The target is a VOC domain-containing protein from Halobacillus.

Target sequence: MKVHHLGVPVEELTSSVDIYERLGFQVVKRFTLGEEKIAFMEKNEWLVELIESPDSLQGHICLEVKDASEIPAEAVWIEGPFRMDDWSSSFYQLGEEVIEWLIVEETKRG

Starting binder: MKKISEMSSEEMFEYLKDNIKEAKEEKGSIKGLFLIQKTIHELVYFAAKKGSEKEVQELFDDLLQ

This is the structural model for those sequences.
């Protein structure tokens, strides 16, 4: 089981990025996806996804899997898929926790 | 249960140290990952509201080793 990132909801992305940068994180990617403003922050080997959303979000973790068959059968789909670069991911409820399962794909045109 | 917003700076520093210790004891588990995520969120609050830069940097370095 491989960790891709930790998802942390924030009230205001720009101020949160500033705080993380003062703590030694670097912005490695920043974009908008639908109504969400997102920044990926990296320090050492840790990747933290900061998410500003108009809706209240629960924090999550993102785990890499080879394909959908590795997702536990008891996990309940919430939302997705979302596609970023060479990956796609979806969010699931597993017990009281939110887990994003990410499938790493090669990016191909057509 | 005492909320982090009600803690003194000293109380919150010790609370965060304890959370980091627990997260490291759960290394390699889903539980440990959620403890790390929670602790990062609370460290950012500590950095914004209560803690000194030195205290915050010490805790982050410990957590992310």
């Amino acid at each position: 089981m491989k960790v891709h990132h930790l998802g942390v909801p924030v009230e205001e992305l720009t101020s949160s990025v500033d705080i993380y940068e003062r703590l030694g994180f670097q912005v490695v990617k920043r974009f908008t996806l639908g109504e969400e403003k997102i920044a990926f922050m990296e320090k050492n080997e840790w990747l933290v996804e900061l998410i500003e959303s108009p809706d209240s979000l629960q924090g999550h973790i993102c785990l890499e899997v080879k394909d959908a068959s590795e997702i536990p059968a008891e996990a309940v789909w919430i939302e997705g898929p979302f596609r970023m670069d060479d990956w796609s991911s979806s969010f699931y409820q597993l017990g009281e926790e939110v887990i994003e399962w990410l499938i790493v794909e090669e990016t191909k045109r057509g | 249960m005492k909320k982090i917003s009600e803690m003194s700076s000293e109380e919150m520093f010790e609370y965060l140290k304890d959370n980091i210790k627990e997260a490291k004891e759960e290394k390699g588990s889903i539980k440990g990952l959620f403890l790390i995520q929670k602790t990062i969120h609370e460290l950012v609050y500590f950095a914004a509201k209560k803690g000194s830069e030195k205290e915050v940097q010490e805790l982050f370095d410990d957590l992310l080793q």

Every structure and outcome here is a computed prediction, and nothing has been measured in the lab.

The first candidate is F34→Y + A47→I. Binder F34 lies against target H60, I61, E97 and I99, and A47 against target L23. Computed binding is essentially unchanged, so the starting binder remains the current lead. The tyrosine trades target H60 and I99 for backbone hydrogen bonds, while the isoleucine adds target I19. Gains and losses may cancel.

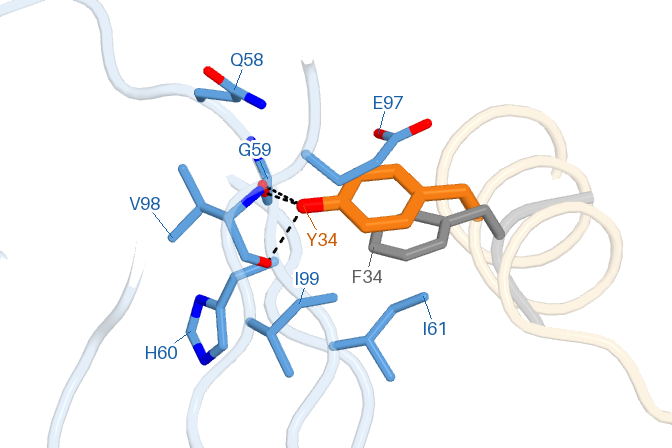
F34→Y near target H60, I61 and E97, with the old side chain gray, the new one orange and target residues blue. Here and below, any dashes link polar atoms that lie close in one sampled model; only those that persist from model to model count as bonds in the text.

Next, A47→S + L64→K changes the same alanine and a helix 3 leucine nestled against target F25, K43 and W46. Predicted affinity is far lower. The binder cannot be placed reliably, though a positive charge probably suits neither the target's aromatic rings nor its lysine.

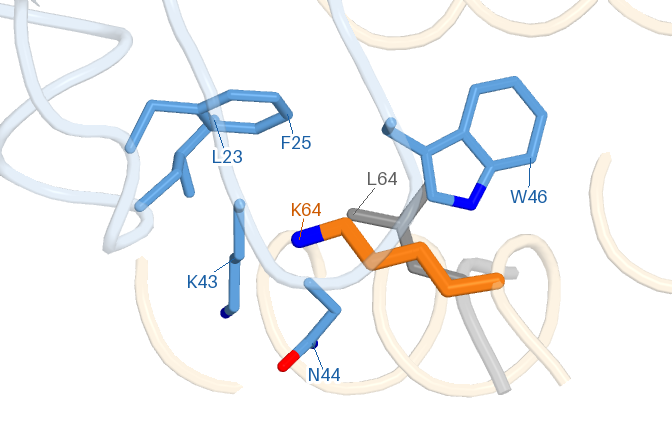
L64→K with target F25, K43 and W46.

F60→M replaces a helix 3 ring touching target L23 and F25. Computed binding goes up sharply, making this the current lead. The methionine meets target F25 and K43, and binder E53 gains a salt bridge to target R22. A flexible hydrophobic chain may let the helix settle better.

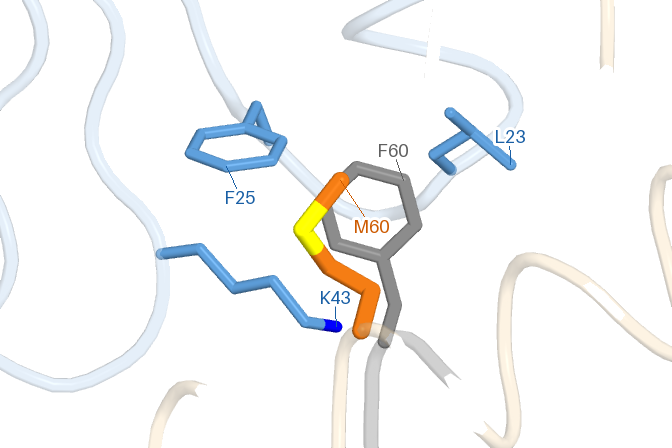
F60→M beside target L23, F25 and K43.

In H41→R + A48→Q, both on helix 2, the histidine touches target V8 and the alanine grazes target I19. The modelled interaction gets stronger, and both substitutions are kept. The arginine adds target P9 and a hydrogen bond to the target's L57 backbone, while the glutamine rests on I19. Longer reach could explain a gain at either site.

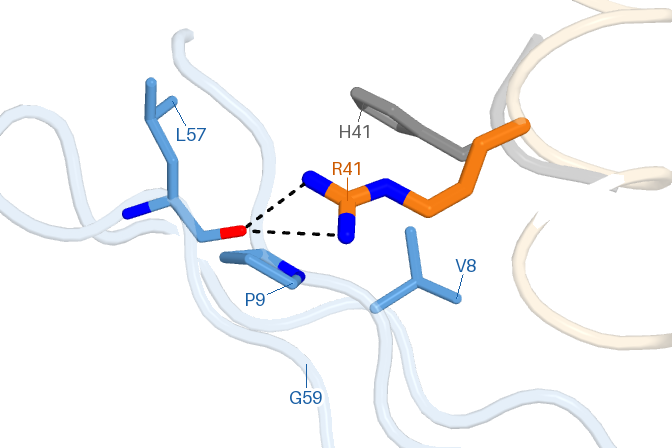
H41→R near target V8, P9 and L57.

F34→M + L64→P alters the ring beside target H60 and I99 and the leucine beside target F25 and K43. It ranks far lower. All those contacts disappear, and proline may also distort the end of helix 3.

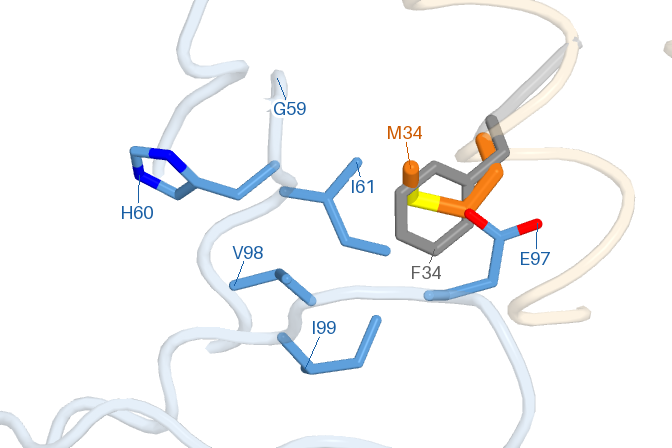
F34→M with target H60, I61, E97 and I99.

L33→F + R41→H + L64→E follows. Binder L33 touches target M1, V3, W46 and I61, R41 reaches target P9 and L57, and L64 covers target F25. Computed binding goes down steeply. The phenylalanine loses M1 and W46, the histidine keeps only target V8, and the glutamate gives up F25 while forming a salt bridge to target K43. That bridge apparently cannot repay the lost packing.

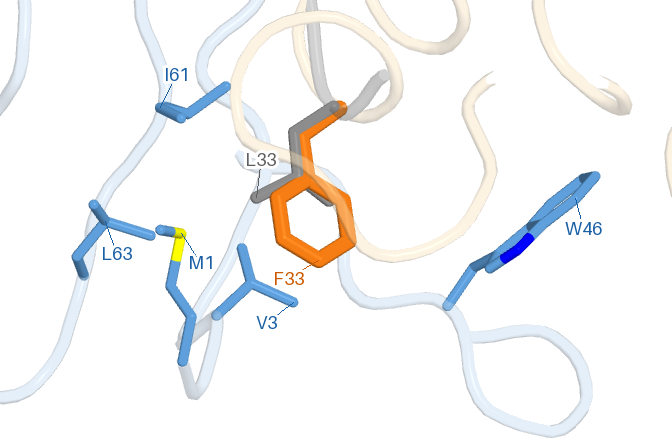
L33→F among target M1, V3, W46 and I61.

S29→R + L33→F + I36→F changes a loop serine skimming target M1 and two helix 2 residues touching target W46. The set is predicted to be very damaging. The arginine finds no lasting partner, F36 retains W46, and F33 again leaves M1 and W46. Position 33 may fit a ring poorly, though no candidate tests that alone.

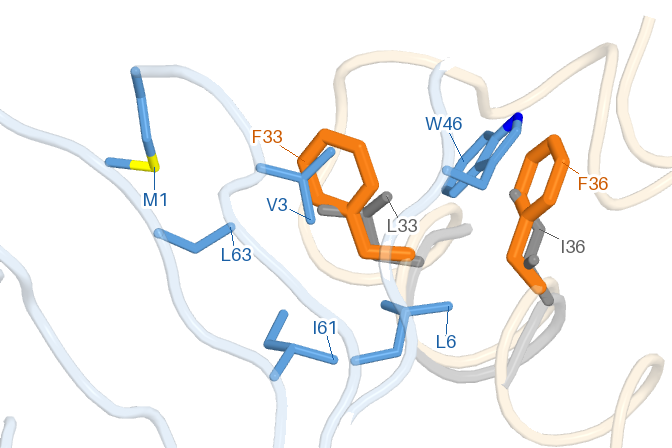
L33→F + I36→F near target V3, W46 and I61.

With Q37→N + Q65→N, the first glutamine touches target L6 and G59 and hydrogen-bonds to the backbone of target G7 and H60, while the second brushes target N44. Predicted affinity is lower. Binder N37 keeps those bonds but loses G59, perhaps because it is shorter. Binder N65 bonds to N44 as binder L64 stops doing so.

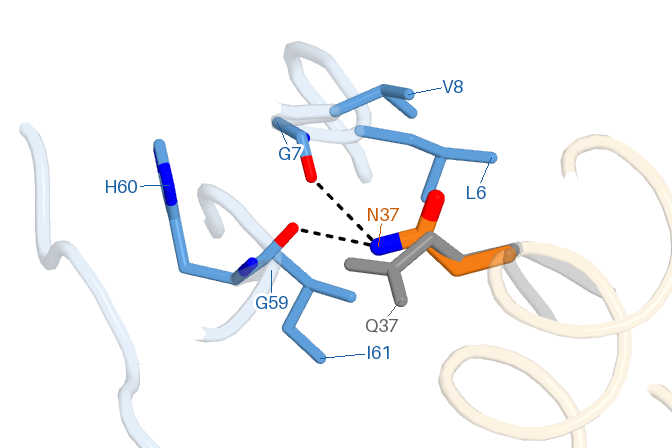
Q37→N with target L6, G7, G59 and H60.

K27→R + Q37→L + A47→Y replaces a loop lysine without a stable partner, that backbone-bonding glutamine, and the alanine on target L23. The combination is predicted to be advantageous and becomes the current lead. The arginine leans on target W46, the leucine on target G59 and H60, and the tyrosine spans target I19 and L23 while hydrogen-bonding to R22. Broader packing may outweigh the lost polar contacts, but no substitution can be credited separately.

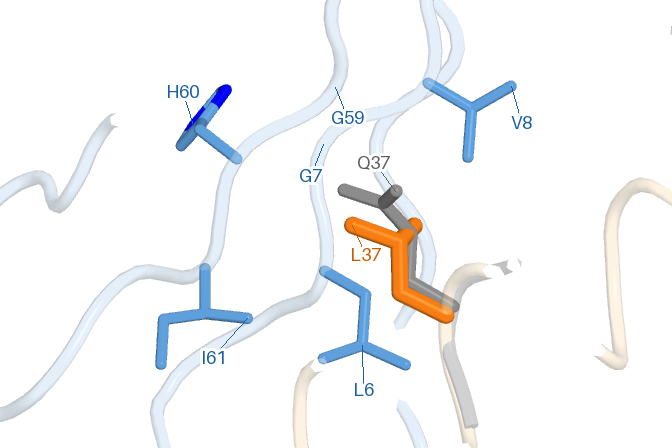
Q37→L beside target G7, G59 and H60.

L37→N + L64→W exchanges one leucine on target G59 and H60 and another on target F25, K43 and W46. The modelled interaction gets much weaker. The asparagine restores the backbone bonds, but the tryptophan lacks the bond to target N44, and binder R41 releases target P9 and L57. The bulky ring may be shifting the binder.

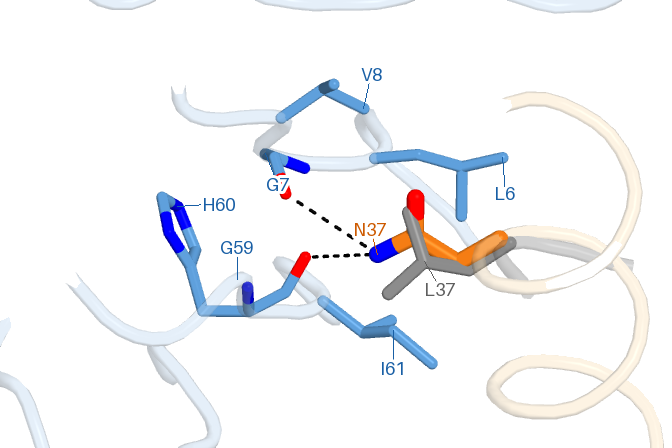
L37→N near target L6, G7 and H60.

F34→T + L37→F + Y47→F changes two neighbours of target H60 and the tyrosine bonded to target R22. Predicted affinity is much lower. Binder F37 spreads widely, but T34 retains only target E97, and F47 cannot make the hydrogen bond. Lost hydrophobic coverage at position 34 is one plausible cause.

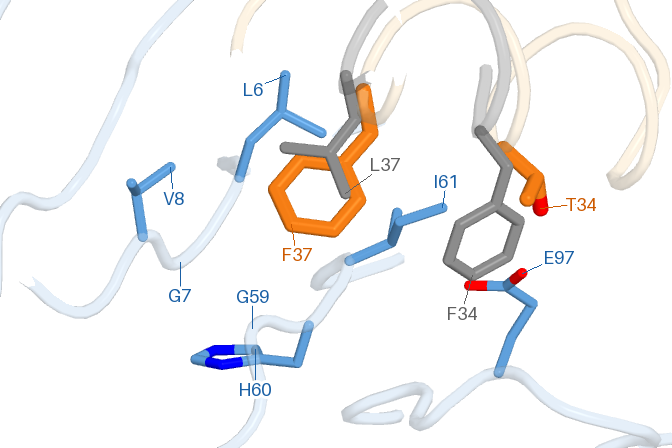
L37→F + F34→T among target L6, H60, I61 and E97.

In I36→M + L37→V + D61→T, the outgoing residues respectively touch target W46, touch target G59 and H60, and form a salt bridge with target K43. The set is predicted to be tolerated but is not carried forward. The methionine keeps W46, the valine moves to target L6, and the threonine hydrogen-bonds to K43, apparently all adequate replacements.

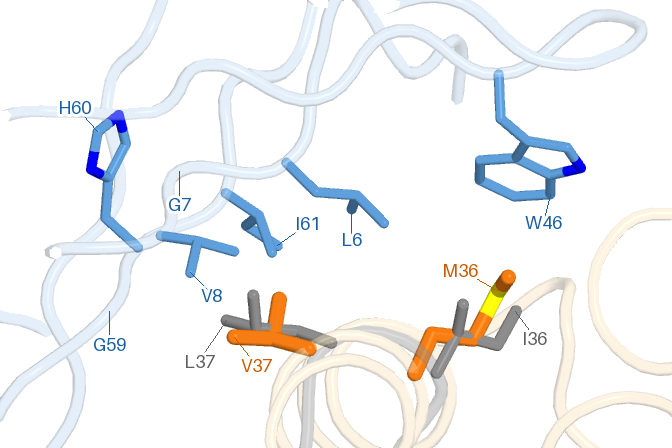
L37→V + I36→M with target L6, W46 and H60.

F34→W + L37→F + D61→I revisits the pair beside target H60 and the aspartate paired with target K43. This candidate ranks far lower. Binder F37 again makes broad contact, yet W34 misses target I99, binder I30 loses target L63 and I99, and the new isoleucine hardly reaches K43. Two enlarged side chains may crowd helix 2 out of position.

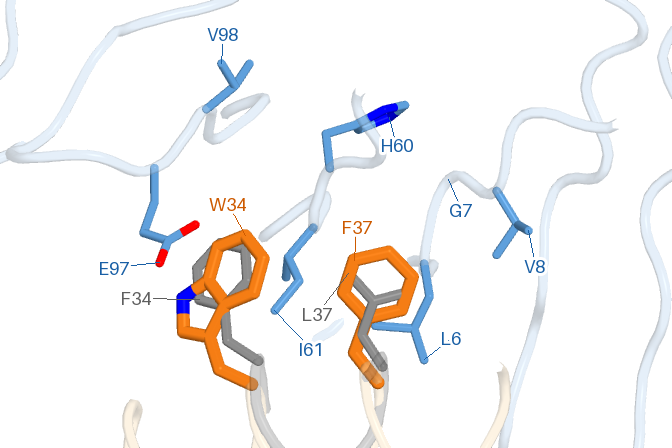
L37→F + F34→W near target V8, H60, I61 and E97.

I36→V + R41→Q shortens the residue on target W46 and the one reaching target V8, P9 and L57. Computed binding holds steady, and the current lead stays. The valine still meets W46 and the glutamine only V8, suggesting that the arginine's extra contacts are dispensable here.

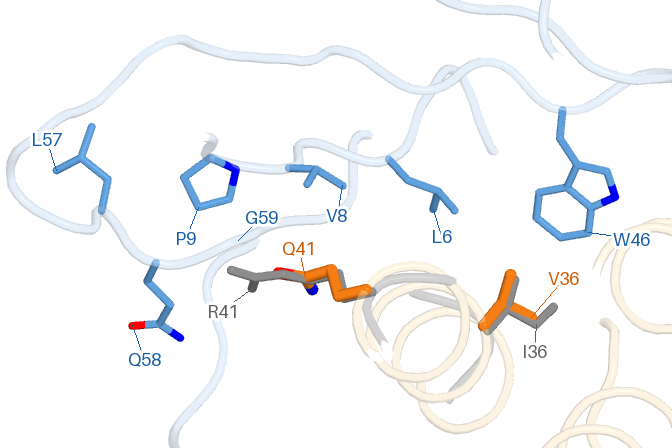
R41→Q + I36→V beside target V8, P9 and W46.

F34→Y + V44→N + M60→F changes the ring on target H60 and I99, a valine on target Y20, and the methionine on target F25 and K43. Computed binding goes down a long way. The tyrosine loses H60 and I99, the asparagine hydrogen-bonds to Y20, and the phenylalanine swaps K43 for target L23. Undoing the favorable methionine substitution probably contributes.

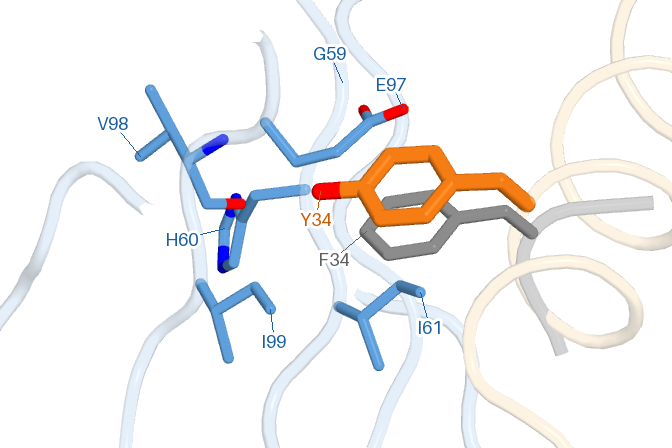
F34→Y with target I61, E97 and V98.

F34→M + R41→F + M60→Y replaces that same ring and methionine, plus the arginine bonded to target L57. The modelled interaction gets far weaker. Binder M34 loses target H60 and I99, F41 lacks the hydrogen bond, and Y60 sits much as phenylalanine does. Thinner packing at 34 and a rigid ring at 60 are both suspects.

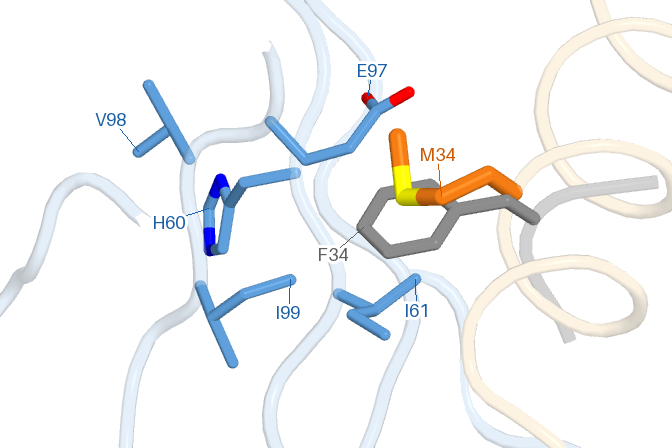
F34→M near target H60, I61 and I99.

D61→G removes the helix 3 side chain that forms a salt bridge with target K43. Predicted affinity is about the same, so the current lead keeps its aspartate. Glycine scarcely contacts K43, implying that the bridge adds little, as is common where water competes for charges.

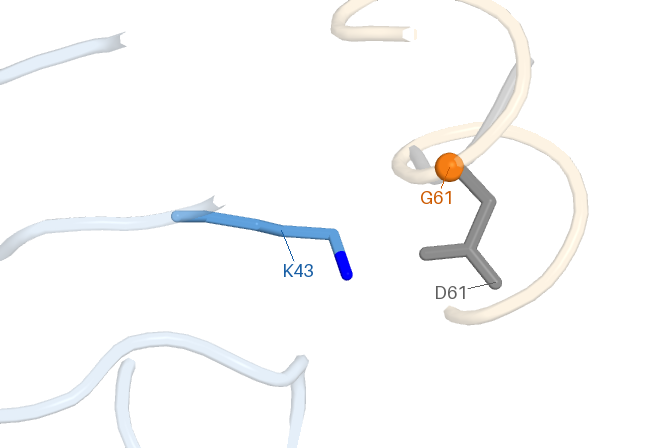
D61→G beside target K43.

R27→S + I30→V trims the arginine on target W46 and the isoleucine against target M1, L63 and I99. It ranks level with the current lead and is not adopted. The serine has no lasting contact and the valine only light ones, so the contacts do not explain the tolerance.

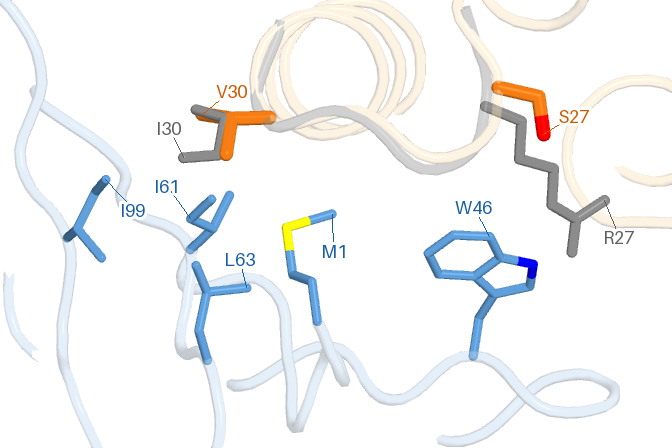
I30→V + R27→S with target M1, W46, L63 and I99.

E53→Q neutralizes a helix 3 glutamate at the fringe of target R22 and L23. The substitution is predicted to be tolerated, leaving the current lead in place. The glutamine bonds to the R22 backbone while binder Q57 loses its equivalent bond, probably an even exchange.

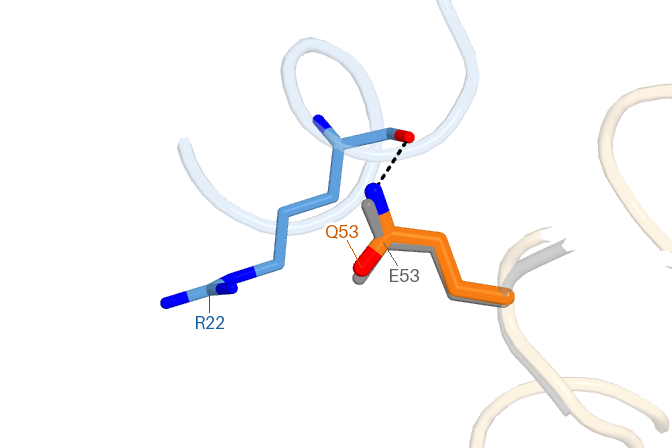
E53→Q next to target R22.

The best design overall carries K27→R + Q37→L + H41→R + A47→Y + A48→Q + F60→M. Its interface is confidently modelled, and its predicted affinity is far higher than the starting binder's.

Final binder: MKKISEMSSEEMFEYLKDNIKEAKEERGSIKGLFLILKTIRELVYFYQKKGSEKEVQELMDDLLQ

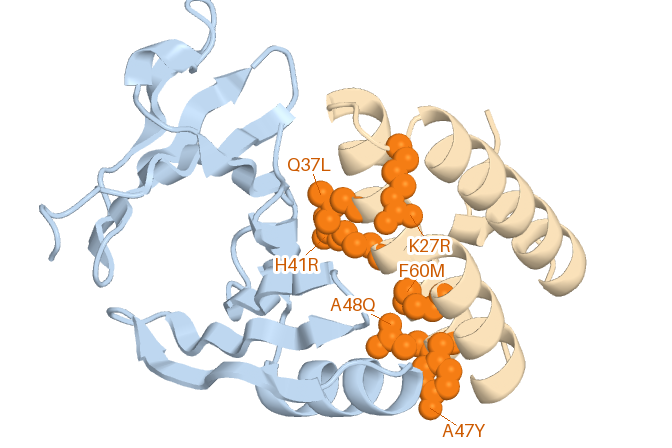
The whole final complex, with the target pale blue, the binder pale orange and side chains that differ from the start as orange spheres.

Against this target, the predictions favor a mostly hydrophobic face on binder helices 2 and 3, with carefully sized side chains. The clearest preference is for flexible methionine over phenylalanine at position 60, against target F25 and K43. They also favor leucine at 33 and 64 around target W46, and phenylalanine at 34 against target I61 and I99, with tyrosine tolerated in one pairing. A modest aliphatic residue suits 37, while binder R41, Y47 and Q48 extend coverage toward target P9, R22 and I19. Apart from position 60, these preferences rest on combined substitutions.

Binder positions 27, 30, 36 and 41 accept some smaller residues, and the charges at 53 and 61 appear optional. The predictions disfavor combinations that put rings at 33, 37 or 60, asparagine at 37, methionine, threonine or tryptophan at 34, or a charge, proline or tryptophan at 64. On the whole, they favor preserving well-fitted nonpolar packing over adding a hydrogen bond or salt bridge at its expense.